Antibody design against a bacterial cold shock domain-containing protein

Target sequence: MAELKDGKIKWFDEKKGYGFIIDENDDLIFLHFSAVPTGEIKNLKSGTPVKFNSELDGEVLRAKDVTFN

Starting antibody Fv (heavy chain H: and light chain L:, each numbered sequentially; residues without a prefix are the target's): VH: QVQLVQSGAEVKKPGSSVKVSCKASGGTSDYYIIGWVRQAPGQGLEWVGSVINSDGTANYARKFQGRVTITADKSSNIAYMELTSLRFEDTAVYYCARYFHYYDEEDGTTYVFGMLVWGQGTTVTVSS VL: QSALTQPPSASGSPGQSVTISCTGTYNDVDIIDSISWYQQHAGKVPKLMIFEAKVRFSGVPDRFSGSKSGNTASLTVSGLQAEDEADYYCSSYDDSTKKWVFGGGTKLTVL

All structures and binding outcomes here are computed predictions, not measurements.

1. In CDR-H3, H:Phe100 rests against Phe20 and Val60, while H:Tyr99 and H:Asp104 make no steady contact. Would H:p.Tyr99Ile/H:p.Phe100Trp/H:p.Asp104Phe be predicted to mature affinity? Result: Yes, predicted affinity improves, and this design becomes the running best. H:Phe104 lies against His32 and Arg62, H:Trp100 keeps Phe20 but not Val60, and H:Ile99 grazes Glu59. H:Glu106 also gains a salt bridge to Arg62. The added aromatic surface may help, though the three mutations cannot be judged separately.

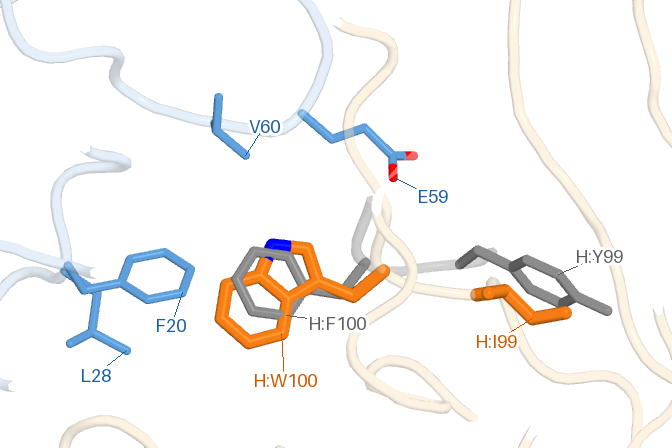
H:p.Phe100Trp and H:p.Tyr99Ile near Phe20, Leu28, Glu59 and Val60, with old side chains gray, new ones orange and target residues blue. These views use one predicted model apiece and draw its polar contacts as dashes; the text counts only contacts that most of the models share.

2. H:His101 hydrogen-bonds to Glu59, and L:Arg56 in CDR-L2 sits near the similarly charged Lys10. Is it true that H:p.His101Gln/L:p.Arg56Gln would leave predicted binding unaffected? Result: No, it rises, and both mutations join the running best. H:Gln101 only brushes Val60, but L:Gln56 touches and hydrogen-bonds to Lys10, which also forms a salt bridge with L:Asp62. Relief of charge repulsion is a plausible, though not isolated, cause.

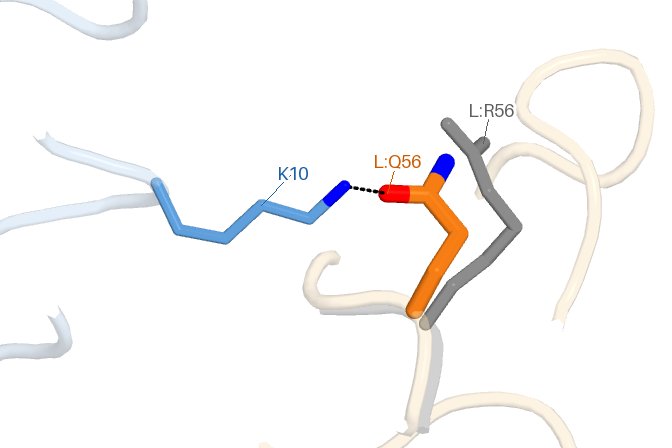
L:p.Arg56Gln beside Lys10.

3. H:Asp107 in CDR-H3 hydrogen-bonds to His32, L:Val55 in CDR-L2 contacts Lys10 and Trp11, and L:Gln56 bonds to Lys10. Does H:p.Asp107Trp/L:p.Val55Gly/L:p.Gln56Leu strengthen modelled binding? Result: No, it gets much weaker, so the running best stays. H:Trp107 spreads over His32, Phe33 and Ser34, but the new glycine and leucine hardly reach the target. Losing the hold around Lys10 and Trp11 may outweigh the added surface.

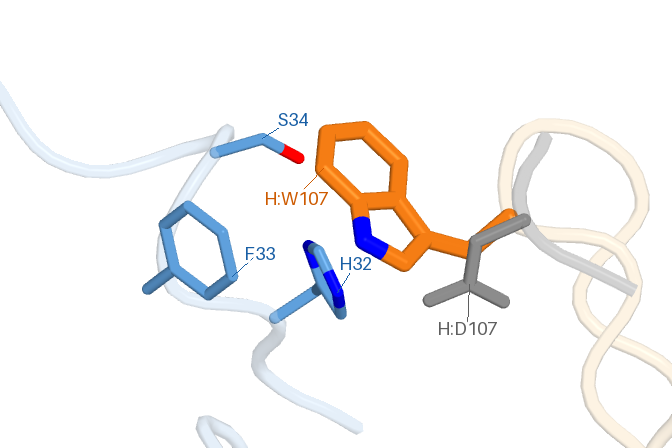
H:p.Asp107Trp with His32, Phe33 and Ser34.

4. H:Tyr102 in CDR-H3 nestles against Phe30, Asp57 and Val60 and hydrogen-bonds to Asp57. Choose one label for the predicted effect of H:p.Tyr102Asn: beneficial, detrimental or neutral. Result: Strongly detrimental, and not kept. Asparagine still meets Phe30 and Val60 but loses Asp57. It is probably too short to do both of tyrosine's jobs, covering nonpolar surface and reaching the carboxylate.

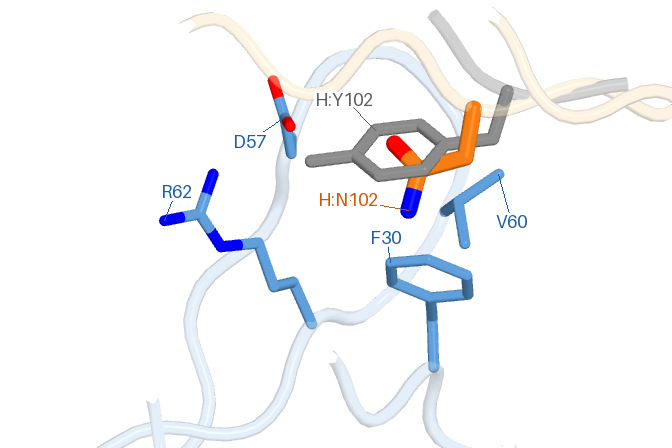
H:p.Tyr102Asn among Phe30, Asp57, Val60 and Arg62.

5. Alongside H:Tyr102, CDR-H3 places H:Glu106 in a salt bridge with Arg62 and H:Tyr111 against Tyr18 and Phe30. Pick the word for the predicted binding of H:p.Tyr102His/H:p.Glu106Tyr/H:p.Tyr111His: stronger or weaker? Result: Much weaker, and the design is dropped. H:His102 retains the Asp57 bond but loses Val60, H:His111 loses Phe30, and H:Tyr106 finds no steady partner. Smaller, more polar rings and the missing salt bridge could all contribute.

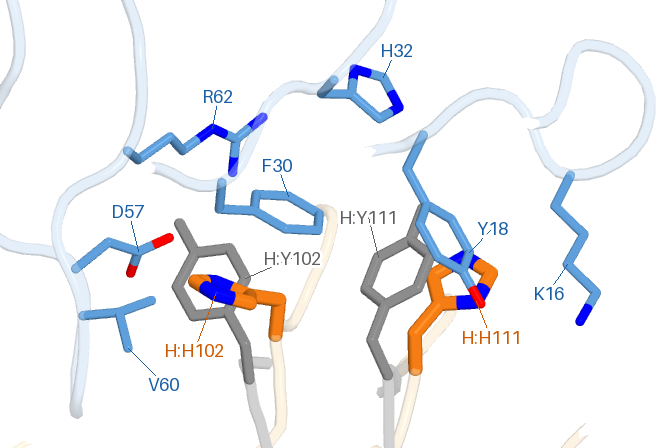
H:p.Tyr102His and H:p.Tyr111His with Tyr18, Phe30, Asp57 and nearby target residues.

6. H:Tyr111 sets its ring against Tyr18 and Phe30. Would H:p.Tyr111Phe count as affinity-maturing in the prediction? Result: No, predicted affinity stays about flat, and tyrosine is retained. Phenylalanine makes the same contacts, although H:Phe104 slips off Phe30. The ring therefore seems to do the work here, with the hydroxyl dispensable.

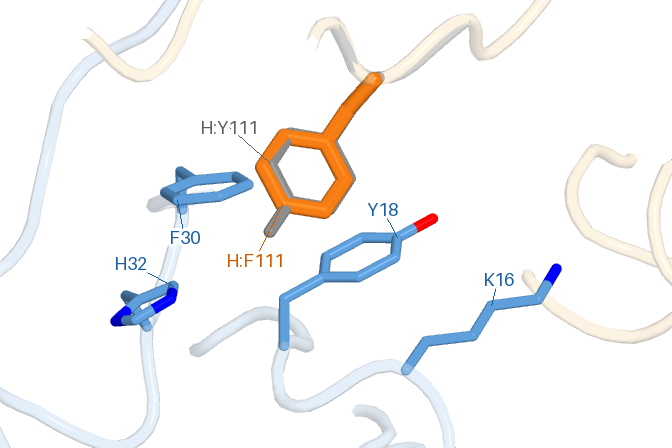
H:p.Tyr111Phe with Lys16, Tyr18, Phe30 and His32.

7. H:Trp100 touches Phe20, H:Glu106 pairs with Arg62, and H:Tyr111 covers Tyr18 and Phe30. Would H:p.Trp100Arg/H:p.Glu106Trp/H:p.Tyr111Lys leave predicted binding unaffected? Result: No, it drops sharply, and the design is set aside. The complex cannot be placed reliably, so its contacts are unknown. Charged, flexible side chains are probably poor substitutes for rings on this aromatic surface, and the acid facing Arg62 is gone too.

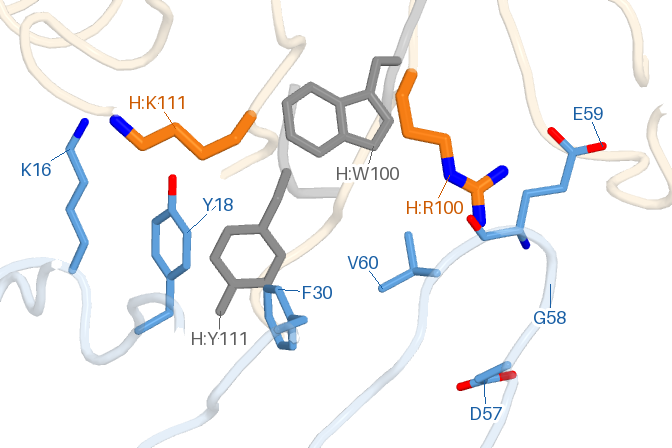
H:p.Trp100Arg and H:p.Tyr111Lys, laid onto the earlier design's pose, near Tyr18, Phe30, Glu59 and Val60.

8. H:Phe104 contacts Phe30, His32 and Arg62, H:Glu106 pairs with Arg62, and L:Ser58 in CDR-L2 hydrogen-bonds to the backbone of Asp26 and Leu28. Does H:p.Phe104Trp/H:p.Glu106Tyr/L:p.Ser58His strengthen computed binding? Result: No, it weakens greatly, and nothing is carried forward. H:Trp104 gains a hydrogen bond to His32 but leaves Phe30, H:Tyr106 merely skims Arg62, and L:His58 keeps Asp26 without Leu28. The salt bridge from L:Asp62 to Lys10 also disappears, so the cost may be spread across both chains.

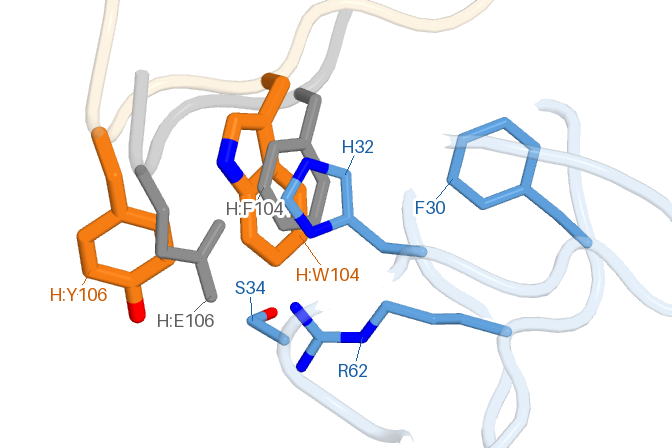
H:p.Phe104Trp and H:p.Glu106Tyr with Phe30, His32, Ser34 and Arg62.

9. H:Phe104 sits among Phe30, His32 and Arg62, and L:Gln56 bonds to Lys10. Is H:p.Phe104Tyr/L:p.Gln56Arg predicted to be beneficial, detrimental or neutral? Result: Strongly detrimental, leaving the running best unchanged. The antibody shifts on the target: H:Tyr104 now meets His32, Phe33 and Ser34, H:Tyr102 loses Asp57 and Val60, and L:Arg56 only grazes Leu28. Either the added hydroxyl or the restored positive charge could drive this rearrangement.

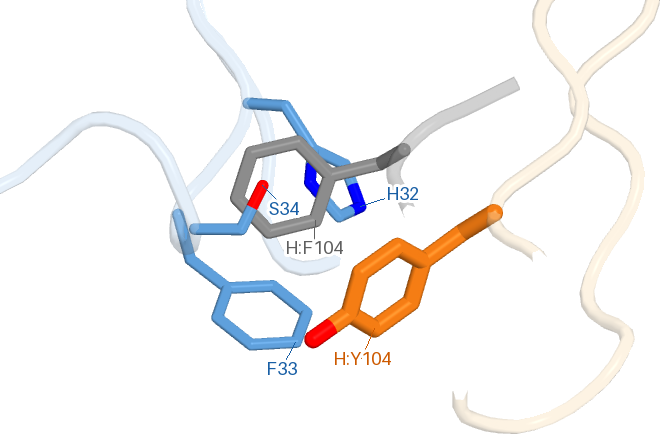
H:p.Phe104Tyr with His32, Phe33 and Ser34, the old binder laid onto the new pose.

10. H:Trp100 leans on Phe20. Is modelled binding stronger or weaker with H:p.Trp100Ile? Result: Far weaker, so tryptophan stays. Isoleucine makes no steady contact with the target. Hydrophobicity alone seems insufficient, and reaching Phe20 probably takes a broad ring such as tryptophan or the original phenylalanine.

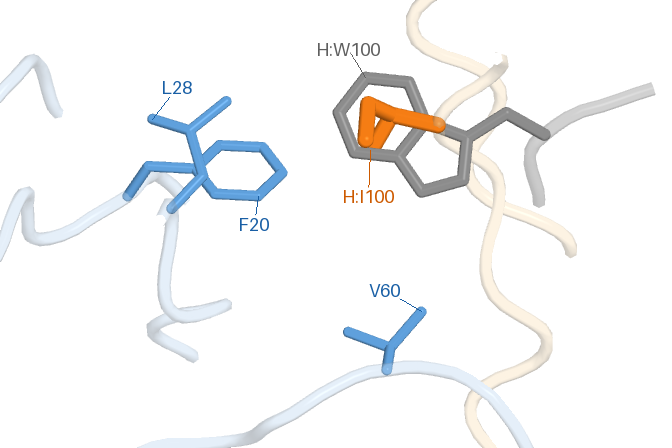
H:p.Trp100Ile near Phe20, Leu28 and Val60.

11. H:Tyr111 touches Tyr18 and Phe30, while H:Phe113, also in CDR-H3, touches both of these and Phe20. Would H:p.Tyr111Ile/H:p.Phe113Tyr be expected to mature affinity? Result: No, it badly erodes predicted affinity and is discarded. H:Ile111 reaches all three rings, but H:Tyr113 keeps only Phe20, and L:Glu52 loses its contacts with Trp11 and Lys16. A hydroxyl may fit poorly at H:113, although the isoleucine could share responsibility.

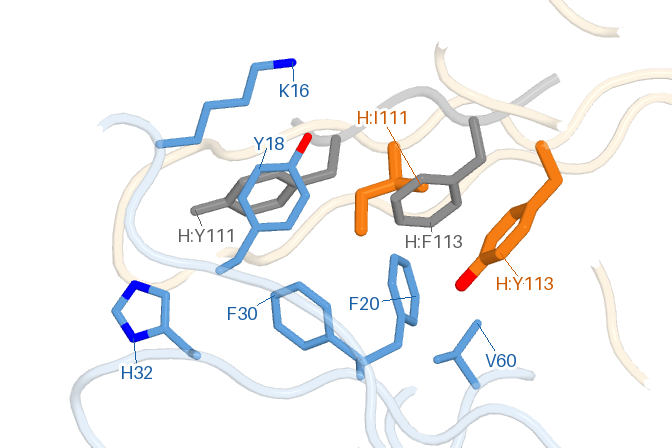
H:p.Tyr111Ile and H:p.Phe113Tyr with Tyr18, Phe20, Phe30 and nearby target residues.

12. H:Tyr102 spans Phe30, Asp57 and Val60, and H:Tyr111 spans Tyr18 and Phe30. Is it true that H:p.Tyr102Arg/H:p.Tyr111Pro would leave computed binding unaffected? Result: No, it falls steeply, and neither mutation is kept. H:Arg102 forms a salt bridge with Asp57 but gives up Val60, while H:Pro111 touches only Tyr18. The new charge pair apparently cannot make up for removing both rings, and proline may also distort the loop.

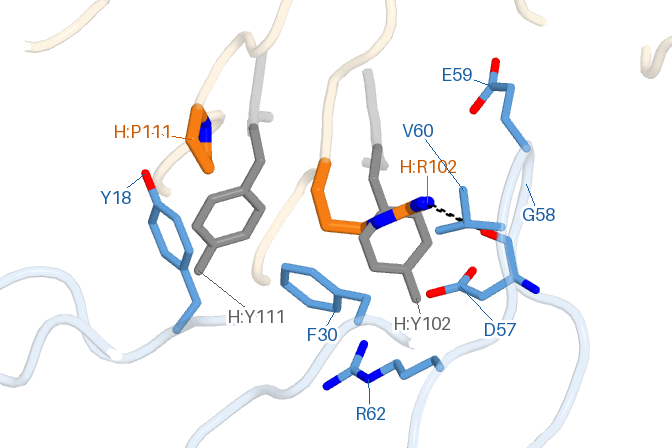
H:p.Tyr102Arg and H:p.Tyr111Pro with Tyr18, Phe30, Asp57, Val60 and nearby target residues.

13. H:Gly27 in CDR-H1 lightly brushes Glu59. Does H:p.Gly27Ala strengthen predicted binding? Result: No, it stays about the same, and glycine remains. Alanine has no steady contact, which suggests that this position at the rim contributes little.

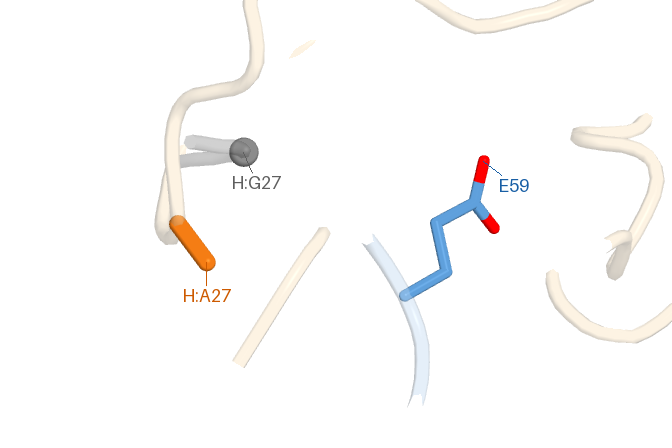
H:p.Gly27Ala near Glu59.

14. H:Gly27 skims Glu59, H:Tyr102 bonds to Asp57 beside Phe30 and Val60, and H:Phe113 meets Tyr18, Phe20 and Phe30. Label the expected effect of H:p.Gly27Met/H:p.Tyr102Trp/H:p.Phe113Val: beneficial, detrimental or neutral. Result: Strongly detrimental, and the running best holds. H:Trp102 adds His32 and Arg62 but loses Val60 and the hydrogen bond, while H:Met27 and H:Val113 have no steady partners. Vacating the aromatic cluster at H:113 is a likely cost, though it is not tested alone.

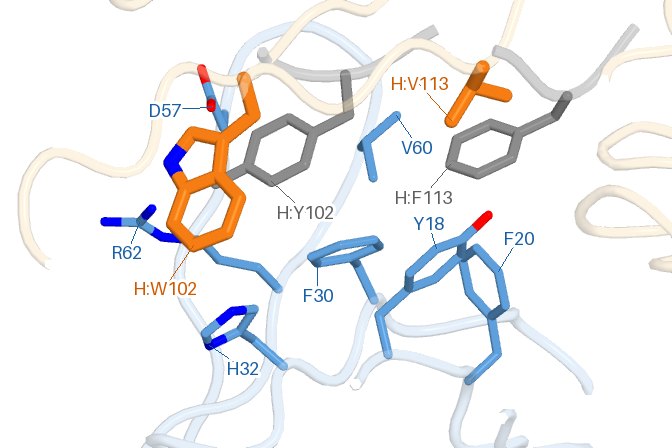
H:p.Tyr102Trp and H:p.Phe113Val with Tyr18, Phe20, Phe30, Asp57 and nearby target residues.

15. L:Lys54 in CDR-L2 makes only glancing contact with Trp11. Which word fits the predicted binding of L:p.Lys54Phe: stronger or weaker? Result: Stronger, and this design becomes the running best. Phenylalanine settles against Trp11, and L:Asp33 in CDR-L1 gains a salt bridge to Lys16. A ring likely suits the indole better than a charged chain does, and removing a positive charge may also help on this lysine-rich side of the target.

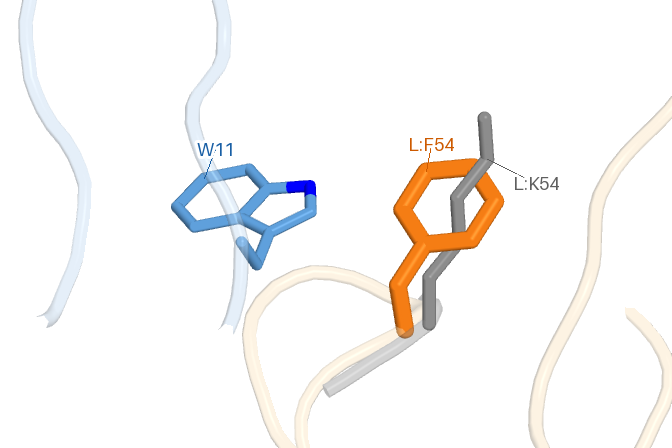
L:p.Lys54Phe beside Trp11.

16. H:Phe104 contacts Phe30, His32 and Arg62, and the framework residue L:Phe51 contacts Phe20 and Leu28. Would H:p.Phe104Asp/L:p.Phe51Leu mature affinity in the model? Result: No, it erodes predicted affinity and is not adopted. H:Asp104 scarcely reaches Arg62 despite their opposite charges, and L:Leu51 keeps only Phe20. Both mutations give up packing, so each may account for part of the decline.

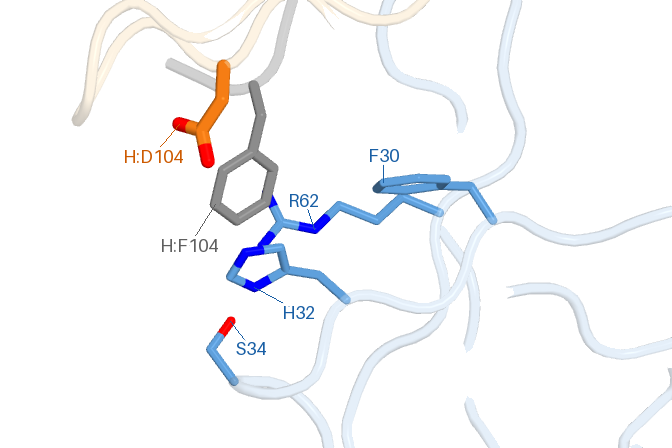
H:p.Phe104Asp with Phe30, His32, Ser34 and Arg62.

17. H:Gln101 just grazes Glu59, and H:Tyr111 rests on Tyr18 and Phe30. Would H:p.Gln101Lys/H:p.Tyr111Phe leave predicted binding unaffected? Result: Yes, essentially, and the running best stays. H:Lys101 forms a salt bridge with Glu59, and H:Phe111 keeps both aromatic partners. Since H:p.Tyr111Phe was neutral alone in design 6, the bridge seems to add little, perhaps because H:Arg98 already pairs with Glu59.

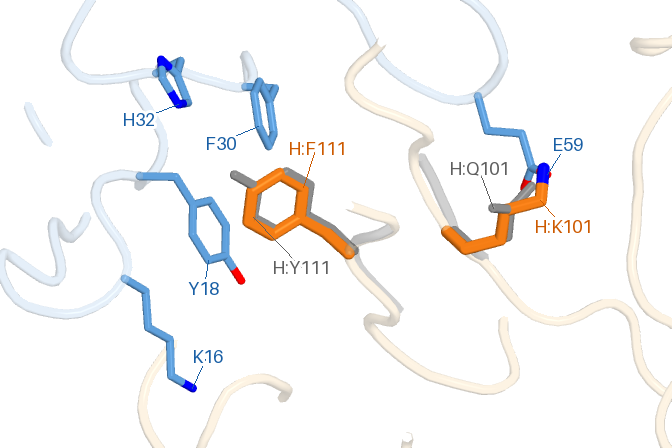
H:p.Tyr111Phe and H:p.Gln101Lys with Tyr18, Phe30, Glu59 and nearby target residues.

18. H:Tyr102 lies against Phe30 and Val60 and hydrogen-bonds to Asp57. Does H:p.Tyr102Asp strengthen modelled binding? Result: No, it gets much weaker, and tyrosine stays. Aspartate keeps Phe30 but puts a negative charge near Asp57, and the salt bridge from H:Glu106 to Arg62 is lost. Repulsion may contribute, but uncharged asparagine also fared badly, so losing tyrosine's shape and reach is probably central.

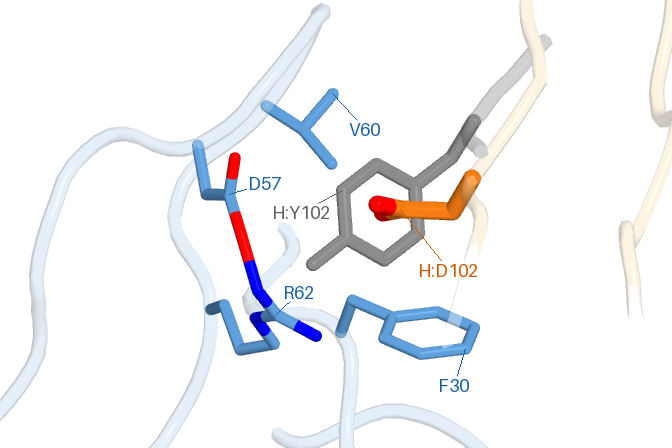
H:p.Tyr102Asp among Phe30, Asp57, Val60 and Arg62.

The overall best is design 15, which carries H:p.Tyr99Ile/H:p.Phe100Trp/H:p.His101Gln/H:p.Asp104Phe/L:p.Lys54Phe/L:p.Arg56Gln. It is predicted to bind far better than the starting antibody, with a confidently modelled interface.

Final sequence: VH: QVQLVQSGAEVKKPGSSVKVSCKASGGTSDYYIIGWVRQAPGQGLEWVGSVINSDGTANYARKFQGRVTITADKSSNIAYMELTSLRFEDTAVYYCARIWQYYFEEDGTTYVFGMLVWGQGTTVTVSS VL: QSALTQPPSASGSPGQSVTISCTGTYNDVDIIDSISWYQQHAGKVPKLMIFEAFVQFSGVPDRFSGSKSGNTASLTVSGLQAEDEADYYCSSYDDSTKKWVFGGGTKLTVL

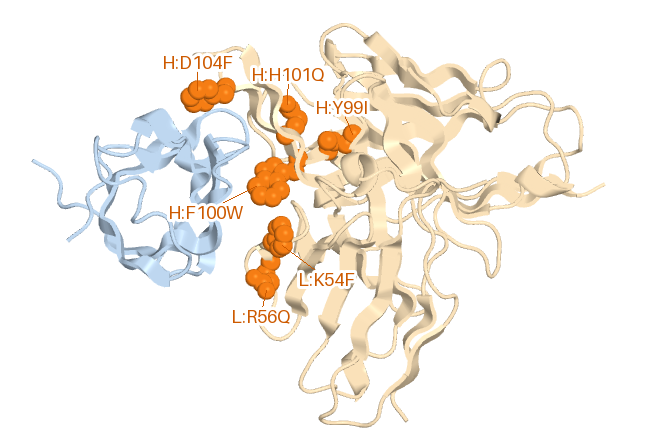
The whole final complex, with the target pale blue, the binder pale orange and the side chains that differ from the start as orange spheres.

The predictions favor a binder that covers the target's aromatic strands with rings of its own: H:Trp100 and L:Phe51 on Phe20, H:Phe113 across Tyr18, Phe20 and Phe30, tyrosine or phenylalanine at H:111, H:Phe104 by His32 and Arg62, and L:Phe54 beside L:Val55 on Trp11. At H:102 they favor tyrosine, which combines packing with a hydrogen bond to Asp57. Single mutations support the choices at H:100, H:102, H:111 and L:54, while the rest are inferred from contacts and combined changes.

Around this core, the favored design offers matching polar partners: L:Gln56 and L:Asp62 for Lys10, L:Asp33 and L:Glu52 for Lys16, H:Glu106 for Arg62, H:Arg98 for Glu59, and L:Ser58 for the backbone of Asp26 and Leu28. The predictions argue against shrinking the core rings, trading them for charged side chains, or placing like charges next to Lys10 or Asp57. Extra bulk or a new salt bridge is not expected to help if it costs existing packing.